Interviewer: The target is a bacterial protein annotated as mitochondrial palmitoyl-protein thioesterase ABHD10, possibly just one domain: MASFFFYVHHLMSITLNEIMNHQGEKLDYTLHEAEKETNKLLVIGHGVTGNKDRPLIVALANAVAEKGIHALRFSFSGNGASEGKFTDCCISKEIEDLGCILDALDGFEITYAGHSMGGAVGVLKTANDPRIKRLISLAGMVHTQAFAEREFGNENPDEGVMWENQDCPLSSIYMNDMAEINTVTPQASQVQVPWLLIHGVEDDVVPLKDSQDVLTHASNPVELFKIEGADHVFDGSATKIMCQKAADWLNS

The starting minibinder is: MKKITEAEVYKHMAYFAGLTSEQTLELLEIMGVDIDNMTEEDFKQWLRSQGFSEKSIKEELSK

The two are predicted to dock like this:
């Protein structure tokens, strides 16, 4: 009897094909299956210079799967093991990449969680794509032009690098897109689904004020959960607090 | 060239990200990190590449 039940549960796995964006670039992902039957799935997107294997993203995916919701962590094109060039990366291209991830997940009840720049992607996508049923922003970037000017305004696009990282060349594609979008607050008023913002009070990369500005522009209920002492990557004990809050919220 | 043990790495990753030993090992294997030959400075550099602050790294690794 025990062997039969174990054998049956083992046979109930999800199989996903390779996922390509519209440029034919393969998007790398890792699926964390929940241990029980569900159609709920969390898609997790990273921030600028990141990838699906950043510790906070891995921690969130594991925590959510342990609480009965599938989790898919992926890398946007040009990042990590995804195909494409880093110099082609921008929010507008990442919105399209997320659309291609969603195309592969038909039949699931999708929540998207985006960290930092991936949070801006999430707001813009959710504002006009009904496939995202719930939204989570993790230290989410809101004011894109202000961020780009603050962090990279002293660099020459197409010549300099992001944060002194030679693997992360700064492109005019990126800087122009950040300026053209300017801020996602107009789209925040168009988000029609339940929305959780998680933000560290000590975040010195994307200030807490970005999330506070969402509250003044959102048309539907938004919850802002602040973590005292937490920074931009939720290091230390803040990782468990962030993961617990997200998992509880998803199950509520 | 101070070596860092697997046990120390697992302890620190439980602190930084709440990961179990198995989750930590899997992550490091995906990233091509040779845990058996890792120095403390290699681990610090890896943490920096993951976005952890110098303050957090110094405080945790001094324990």
């Amino acid at each position: 009897m025990a062997s039969f039940f174990f054998y049956v549960h083992h046979l109930m796995s999800i199989t996903l094909n390779e996922i390509m964006n519209h440029q034919g670039e393969k998007l790398d992902y890792t699926l964390h299956e929940a241990e029980k039957e569900t159609n709920k799935l969390l898609v997790i997107g990273h921030g600028v210079t990141g990838n699906k294997d950043r510790p906070l993203i891995v921690a969130l995916a594991n925590a959510v799967a342990e609480k009965g919701i599938h989790a898919l962590r992926f890398s946007f094109s040009g990042n990590g093991a995804s195909e494409g060039k880093f110099t082609d990366c921008c929010i507008s291209k990442e919105i399209e990449d997320l659309g291609c991830i969603l195309d592969a997940l038909d039949g699931f009840e999708i929540t998207y969680a985006g960290h930092s720049m991936g949070g801006a992607v999430g707001v813009l996508k959710t504002a006009n794509d009904p496939r995202i049923k719930r939204l989570i922003s993790l230290a989410g970037m809101v004011h894109t032009q202000a961020f780009a000017e603050r962090e990279f305004g002293n660099e020459n696009p197409d010549e300099g690098v992001m944060w002194e990282n030679q693997d992360c060349p700064l492109s005019s594609i990126y800087m122009n897109d950040m300026a053209e979008i300017n801020t996602v607050t107009p789209q925040a008023s168009q988000v029609q689904v339940p929305w959780l913002l998680i933000h560290g009070v000590e975040d010195d990369v994307v200030p807490l004020k970005d999330s506070q500005d969402v509250l003044t522009h959102a048309s539907n209920p938004v919850e802002l959960f602040k973590i005292e002492g937490a920074d931009h990557v939720f290091d230390g004990s803040a990782t468990k607090i962030m993961c617990q809050k997200a998992a509880d919220w998803l199950n509520s | 060239m101070k070596k860092i043990t697997e046990a120390e790495v697992y302890k620190h990753m439980a602190y930084f990200a709440g990961l179990t030993s198995e989750q930590t090992l899997e992550l490091l294997e995906i990233m091509g990190v040779d845990i058996d030959n890792m120095t403390e400075e290699d681990f610090k550099q890896w943490l920096r590449s993951q976005g952890f602050s110098e303050k957090s790294i110094k405080e945790e690794l001094s324990k």

Designer: All structures and binding effects here are computed predictions, not laboratory measurements.

Interviewer: Is binding impaired by serine in place of the binder's Tyr15, with lysine in place of Gly51?

Designer: Yes, it's predicted to be impaired. Tyr15, in the first helix, rests against the target's Gly236, while the loop residue Gly51 skims the target's Arg54 and Val233. The mutant can't be placed reliably. Lysine may crowd that loop or repel Arg54, but either mutation could be responsible. The starting design remains our template, the best so far.

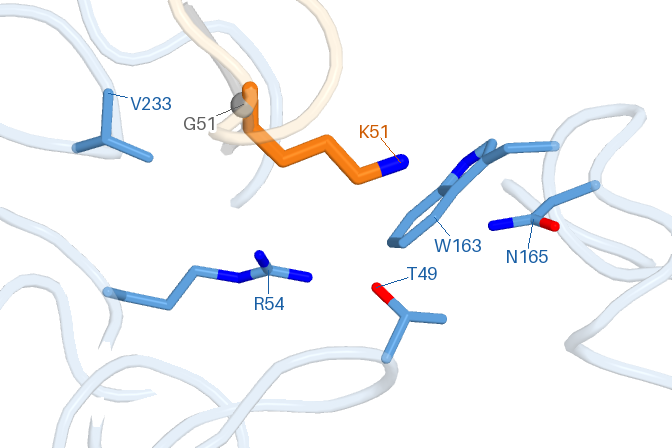
Lysine in place of Gly51 near the target's Arg54 and Val233, with the old residue gray, the new one orange and the target's residues blue. In every panel, a dashed line is a polar contact in that particular model; the text follows the consensus of the predictions, so the two can differ.

Interviewer: Does methionine in place of Phe16, again with lysine in place of Gly51, leave binding unchanged?

Designer: No, predicted binding goes down. Phe16's backbone hydrogen-bonds to the target's Gly236 and Thr239. Methionine could do likewise, yet the mutant's placement is uncertain. Suspicion falls on the shared Lys51, though it isn't tested alone.

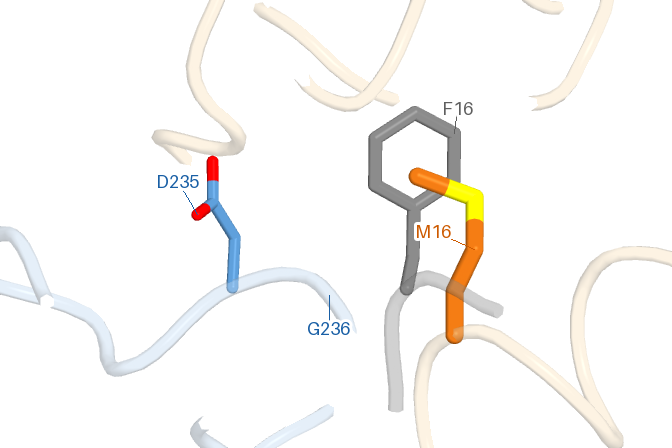
Methionine in place of Phe16, beside the target's Asp235 and Gly236.

Interviewer: Tell me whether glutamine in place of Met31, with tyrosine in place of Phe52, affects binding.

Designer: It seems to: predicted binding improves greatly. Met31, in the second helix, has no stable partner, whereas glutamine lies against the target's Asp53 and hydrogen-bonds to its backbone, a job suited to an amide. In the binder's loop, Tyr52 keeps phenylalanine's contacts with the target's Pro55, Val233 and Asp235. This mutant can't apportion the credit, and both mutations enter the template.

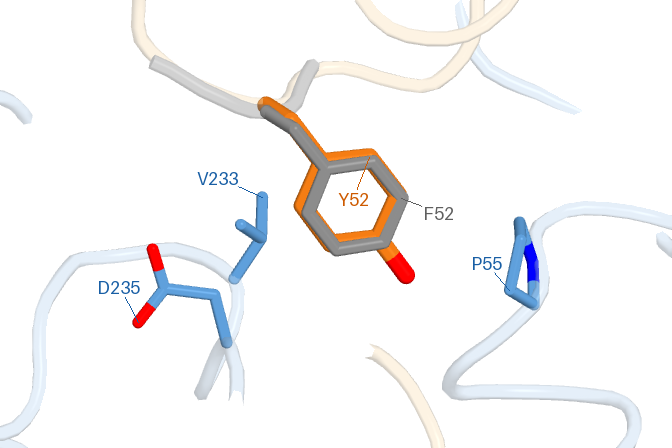
Tyrosine in place of Phe52, among the target's Pro55, Val233 and Asp235.

Interviewer: Is binding impaired by asparagine in place of Gln31 and histidine in place of Tyr52?

Designer: Yes, severely, in the prediction, and no dependable arrangement emerges. Asparagine is one carbon shorter and may not reach the target's Asp53 backbone. Histidine's smaller, more polar ring may cover Pro55 and Val233 poorly. Either could account for the drop.

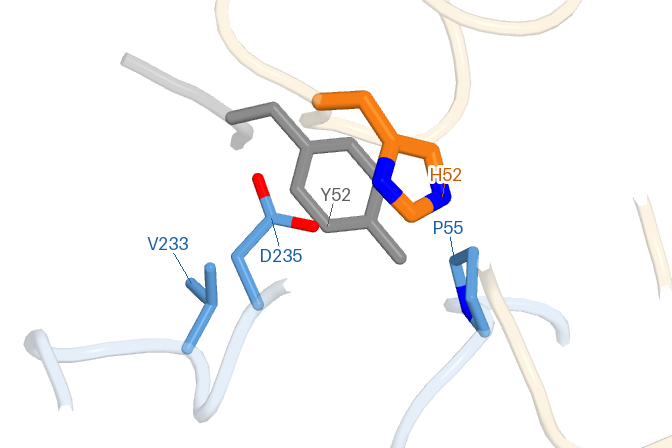
Histidine in place of Tyr52, with the target's Pro55, Val233 and Asp235.

Interviewer: Does methionine in place of Gln23 leave binding unchanged?

Designer: Yes, predicted binding is about the same. From the second helix, both side chains lean on the target's Asn62, and their similar length probably suffices. The template keeps glutamine.

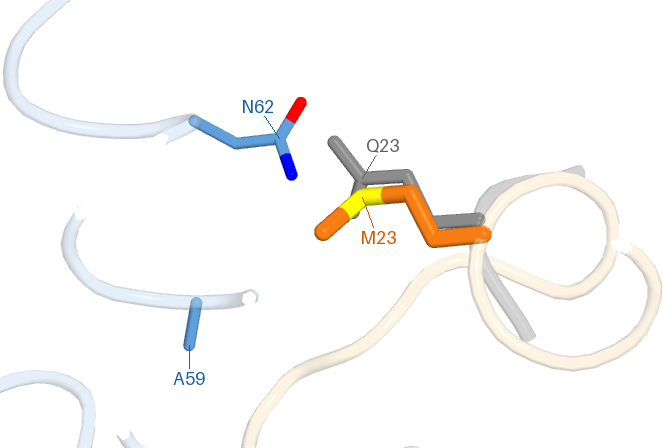
Methionine in place of Gln23, near the target's Ala59 and Asn62.

Interviewer: Tell me what happens with arginine in place of Tyr15, methionine in place of Gln23 and alanine in place of Ile30.

Designer: Predicted binding weakens. Arg15 only brushes the target's Gly236, Met23 still meets Asn62, and position 30 stays marginal. The binder's Leu19 and Leu27 gain contacts with the target's Pro55 and Val58, respectively. However, Phe16 loses its hydrogen bond to Thr239, Ala17 leaves Pro55, and Leu27 leaves Asp53. The binder appears to shift, but I can't blame any one mutation.

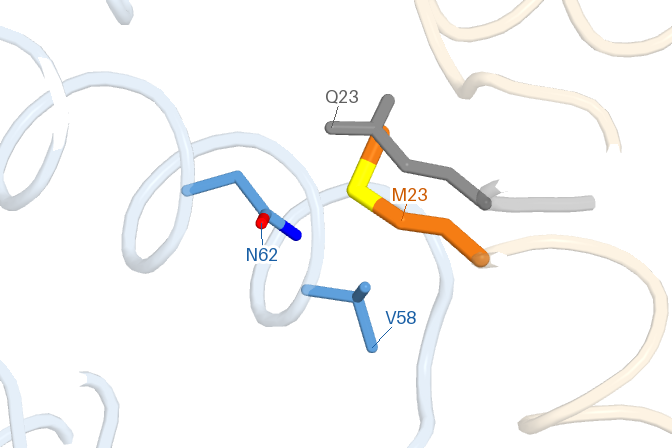
Methionine in place of Gln23, near the target's Val58 and Asn62.

Interviewer: Is binding impaired by glycine in place of Ala17?

Designer: Yes, the prediction says so. Alanine's methyl group sits against the target's Pro55, which glycine hardly reaches, and neighboring Phe16 loses its backbone bond to the target's Gly236. The methyl probably fills a small space while steadying the first helix.

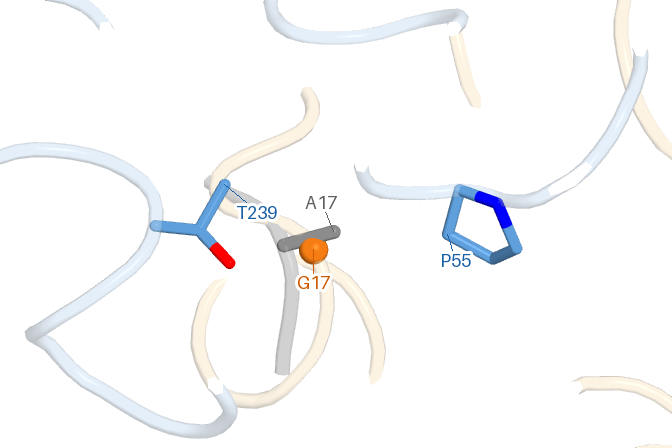
Glycine in place of Ala17, by the target's Pro55 and Thr239.

Interviewer: Does arginine in place of Ala17 leave binding unchanged?

Designer: No, predicted binding goes down sharply, and the binder finds no convincing position. A long, charged side chain probably can't fit against the target's Pro55. Together with glycine, that suggests a snug, methyl-sized space.

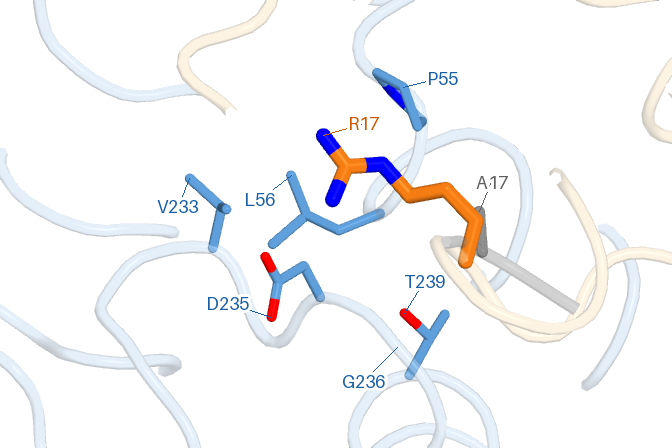
Arginine in place of Ala17, amid the target's Pro55, Val233, Asp235 and Thr239.

Interviewer: Tell me whether lysine in place of Glu6, leucine in place of Phe16 and alanine in place of Ile30 affect binding.

Designer: They seem to: predicted binding improves. Position 6 has no lasting target contact either way, Ala30 just grazes the target's Asp53, and Leu16 preserves both backbone bonds. The binder's Leu19 gains the target's Pro55 and Val58, and Gln23 gains a hydrogen bond to Asn62. Meanwhile, Leu27 loses Asp53 and Pro55, and Gln50 loses its backbone bond with Arg54. This resettling doesn't reveal which mutation helps. All three join the template.

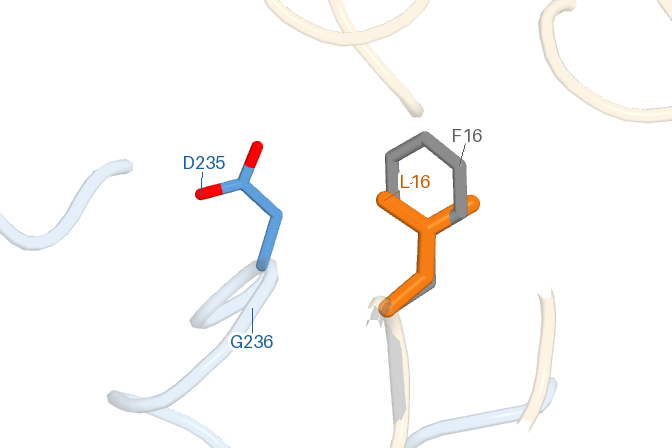
Leucine in place of Phe16, beside the target's Asp235 and Gly236.

Interviewer: Is binding impaired by methionine in place of Gln23 on this template?

Designer: No, it's predicted to be preserved. Methionine gives up the hydrogen bond to the target's Asn62 but stays against it, and the binder's Leu19 slips off Val58. That bond looks dispensable. Without a gain, glutamine stays.

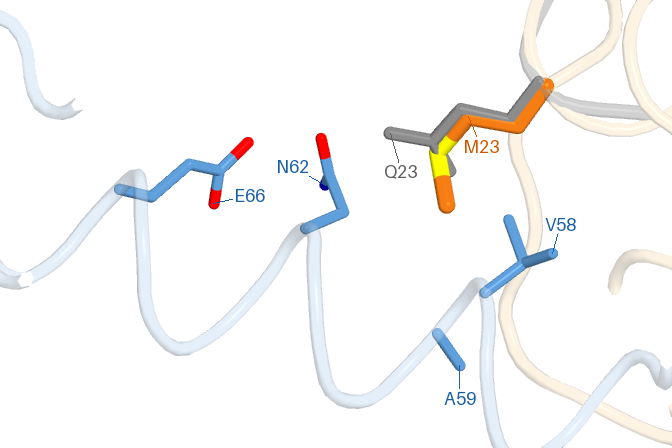
Methionine in place of Gln23, with the target's Val58, Ala59, Asn62 and Glu66.

Interviewer: Does leucine in place of Tyr52, with glutamate in place of Ser56, leave binding unchanged?

Designer: No, predicted binding falls steeply, with no trustworthy docking. Leucine removes the ring lying against the target's Pro55, Val233 and Asp235. Ser56, in the fourth helix, hydrogen-bonds to Asp235, so glutamate would bring two negative charges together. Both are plausible causes.

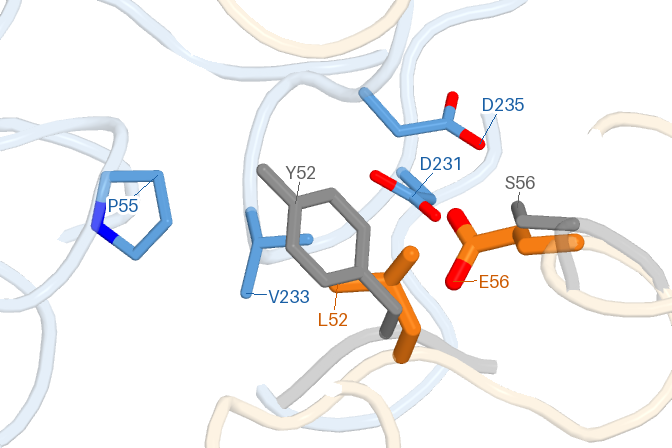
Leucine in place of Tyr52 and glutamate in place of Ser56, overlaid on the template's pose near the target's Pro55, Asp231, Val233 and Asp235.

Interviewer: Tell me whether proline in place of Gln31 affects binding.

Designer: It seems to: predicted binding weakens greatly. Position 31 loses both its hydrogen bond and its contact with the target's Asp53, although the binder's Leu27 now reaches that residue. This supports a role for glutamine's amide, but proline may also distort the helix.

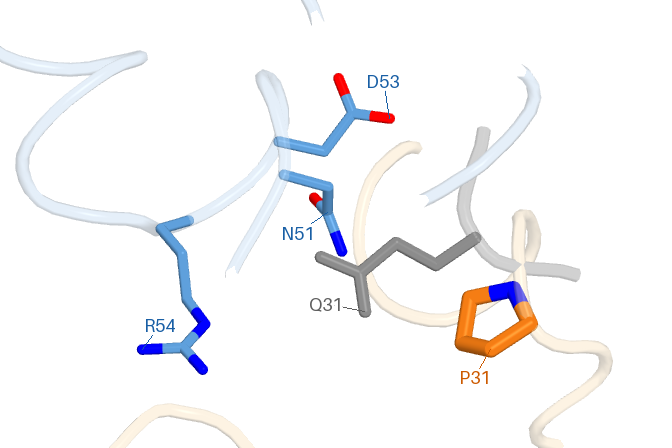
Proline in place of Gln31, near the target's Asn51, Asp53 and Arg54.

Interviewer: Is binding impaired by phenylalanine in place of Tyr52?

Designer: Yes, it's predicted to be greatly impaired. The ring still meets the target's Pro55 and Asp235 but loses Val233, while the binder's Leu27 gains Pro55. Only a hydroxyl is removed, so that group evidently matters here, perhaps by positioning the ring. No hydrogen bond from it appears, and the contacts don't fully explain so large a drop.

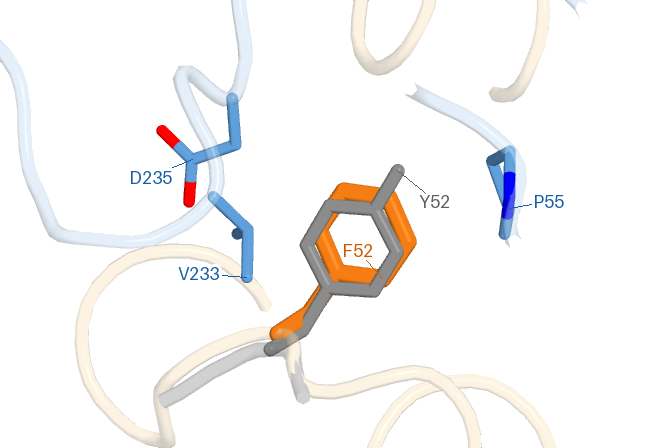
Phenylalanine in place of Tyr52, among the target's Pro55, Val233 and Asp235.

Interviewer: Does arginine in place of Tyr15, by itself, leave binding unchanged?

Designer: No, predicted binding goes up. Arginine only lightly touches the target's Gly236 and Ser237, but the binder's Gln50 regains its backbone bond with Arg54. Positive charge may suit this acidic neighborhood, although no salt bridge appears. Arg15 was also in a weaker triple mutant, so its effect may depend on the surrounding sequence. It joins the template.

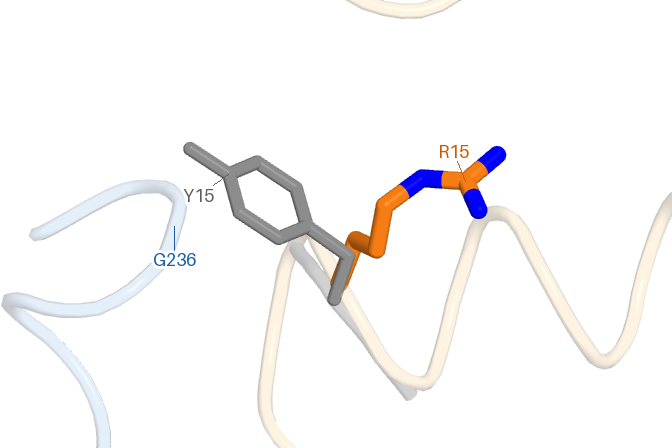
Arginine in place of Tyr15, beside the target's Gly236.

Interviewer: Tell me whether phenylalanine in place of Leu16, with valine in place of Ser56, affects binding.

Designer: It seems to: predicted binding weakens greatly. Phe16 keeps both backbone bonds, and the binder's Leu27 and Gln50 gain contacts with the target's Pro55 and Arg54. But Ser56 hydrogen-bonds to the target's Asp231 and Asp235 in this template, whereas valine merely presses on Asp235. Losing those bonds is the likelier cause, though Phe16 may contribute.

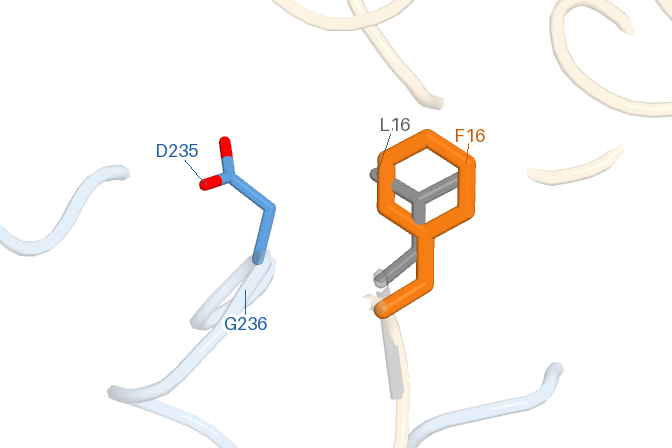
Phenylalanine in place of Leu16, beside the target's Asp235 and Gly236.

Interviewer: Which design comes out best overall?

Designer: The template carrying Lys6, Arg15, Leu16, Ala30, Gln31 and Tyr52, which has a confidently modelled interface and is predicted to bind far better than the start: MKKITKAEVYKHMARLAGLTSEQTLELLEAQGVDIDNMTEEDFKQWLRSQGYSEKSIKEELSK

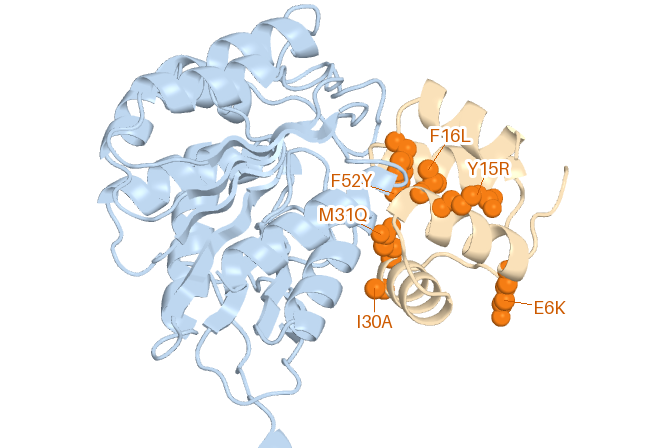
The final complex, with the target pale blue, the binder pale orange and side chains that differ from the start as orange spheres.

Interviewer: What does this target want from a binder?

Designer: The predictions favor nonpolar cover for the target's Pro55, supplied by the binder's Met13, Ala17, Leu19 and the ring of Tyr52, with Leu19 and Leu27 extending onto Val58. Position 17 suits alanine, and position 52 suits tyrosine, hydroxyl included.

Around that patch, they favor hydrogen bonds: Gln31 to the target's Asp53 backbone, Ser56 to Asp231 and Asp235, and backbone bonds from Leu16 to Gly236 and Thr239 and from Ser49 and Gln50 to Arg54. Arginine helps at 15 in the final setting, and 23 accepts glutamine or methionine.

They argue against glycine or arginine at 17, proline at 31 and phenylalanine at 52. Lysine at 51, asparagine at 31, histidine or leucine at 52, and glutamate or valine at 56 also look unfavorable, though each appears only alongside another mutation.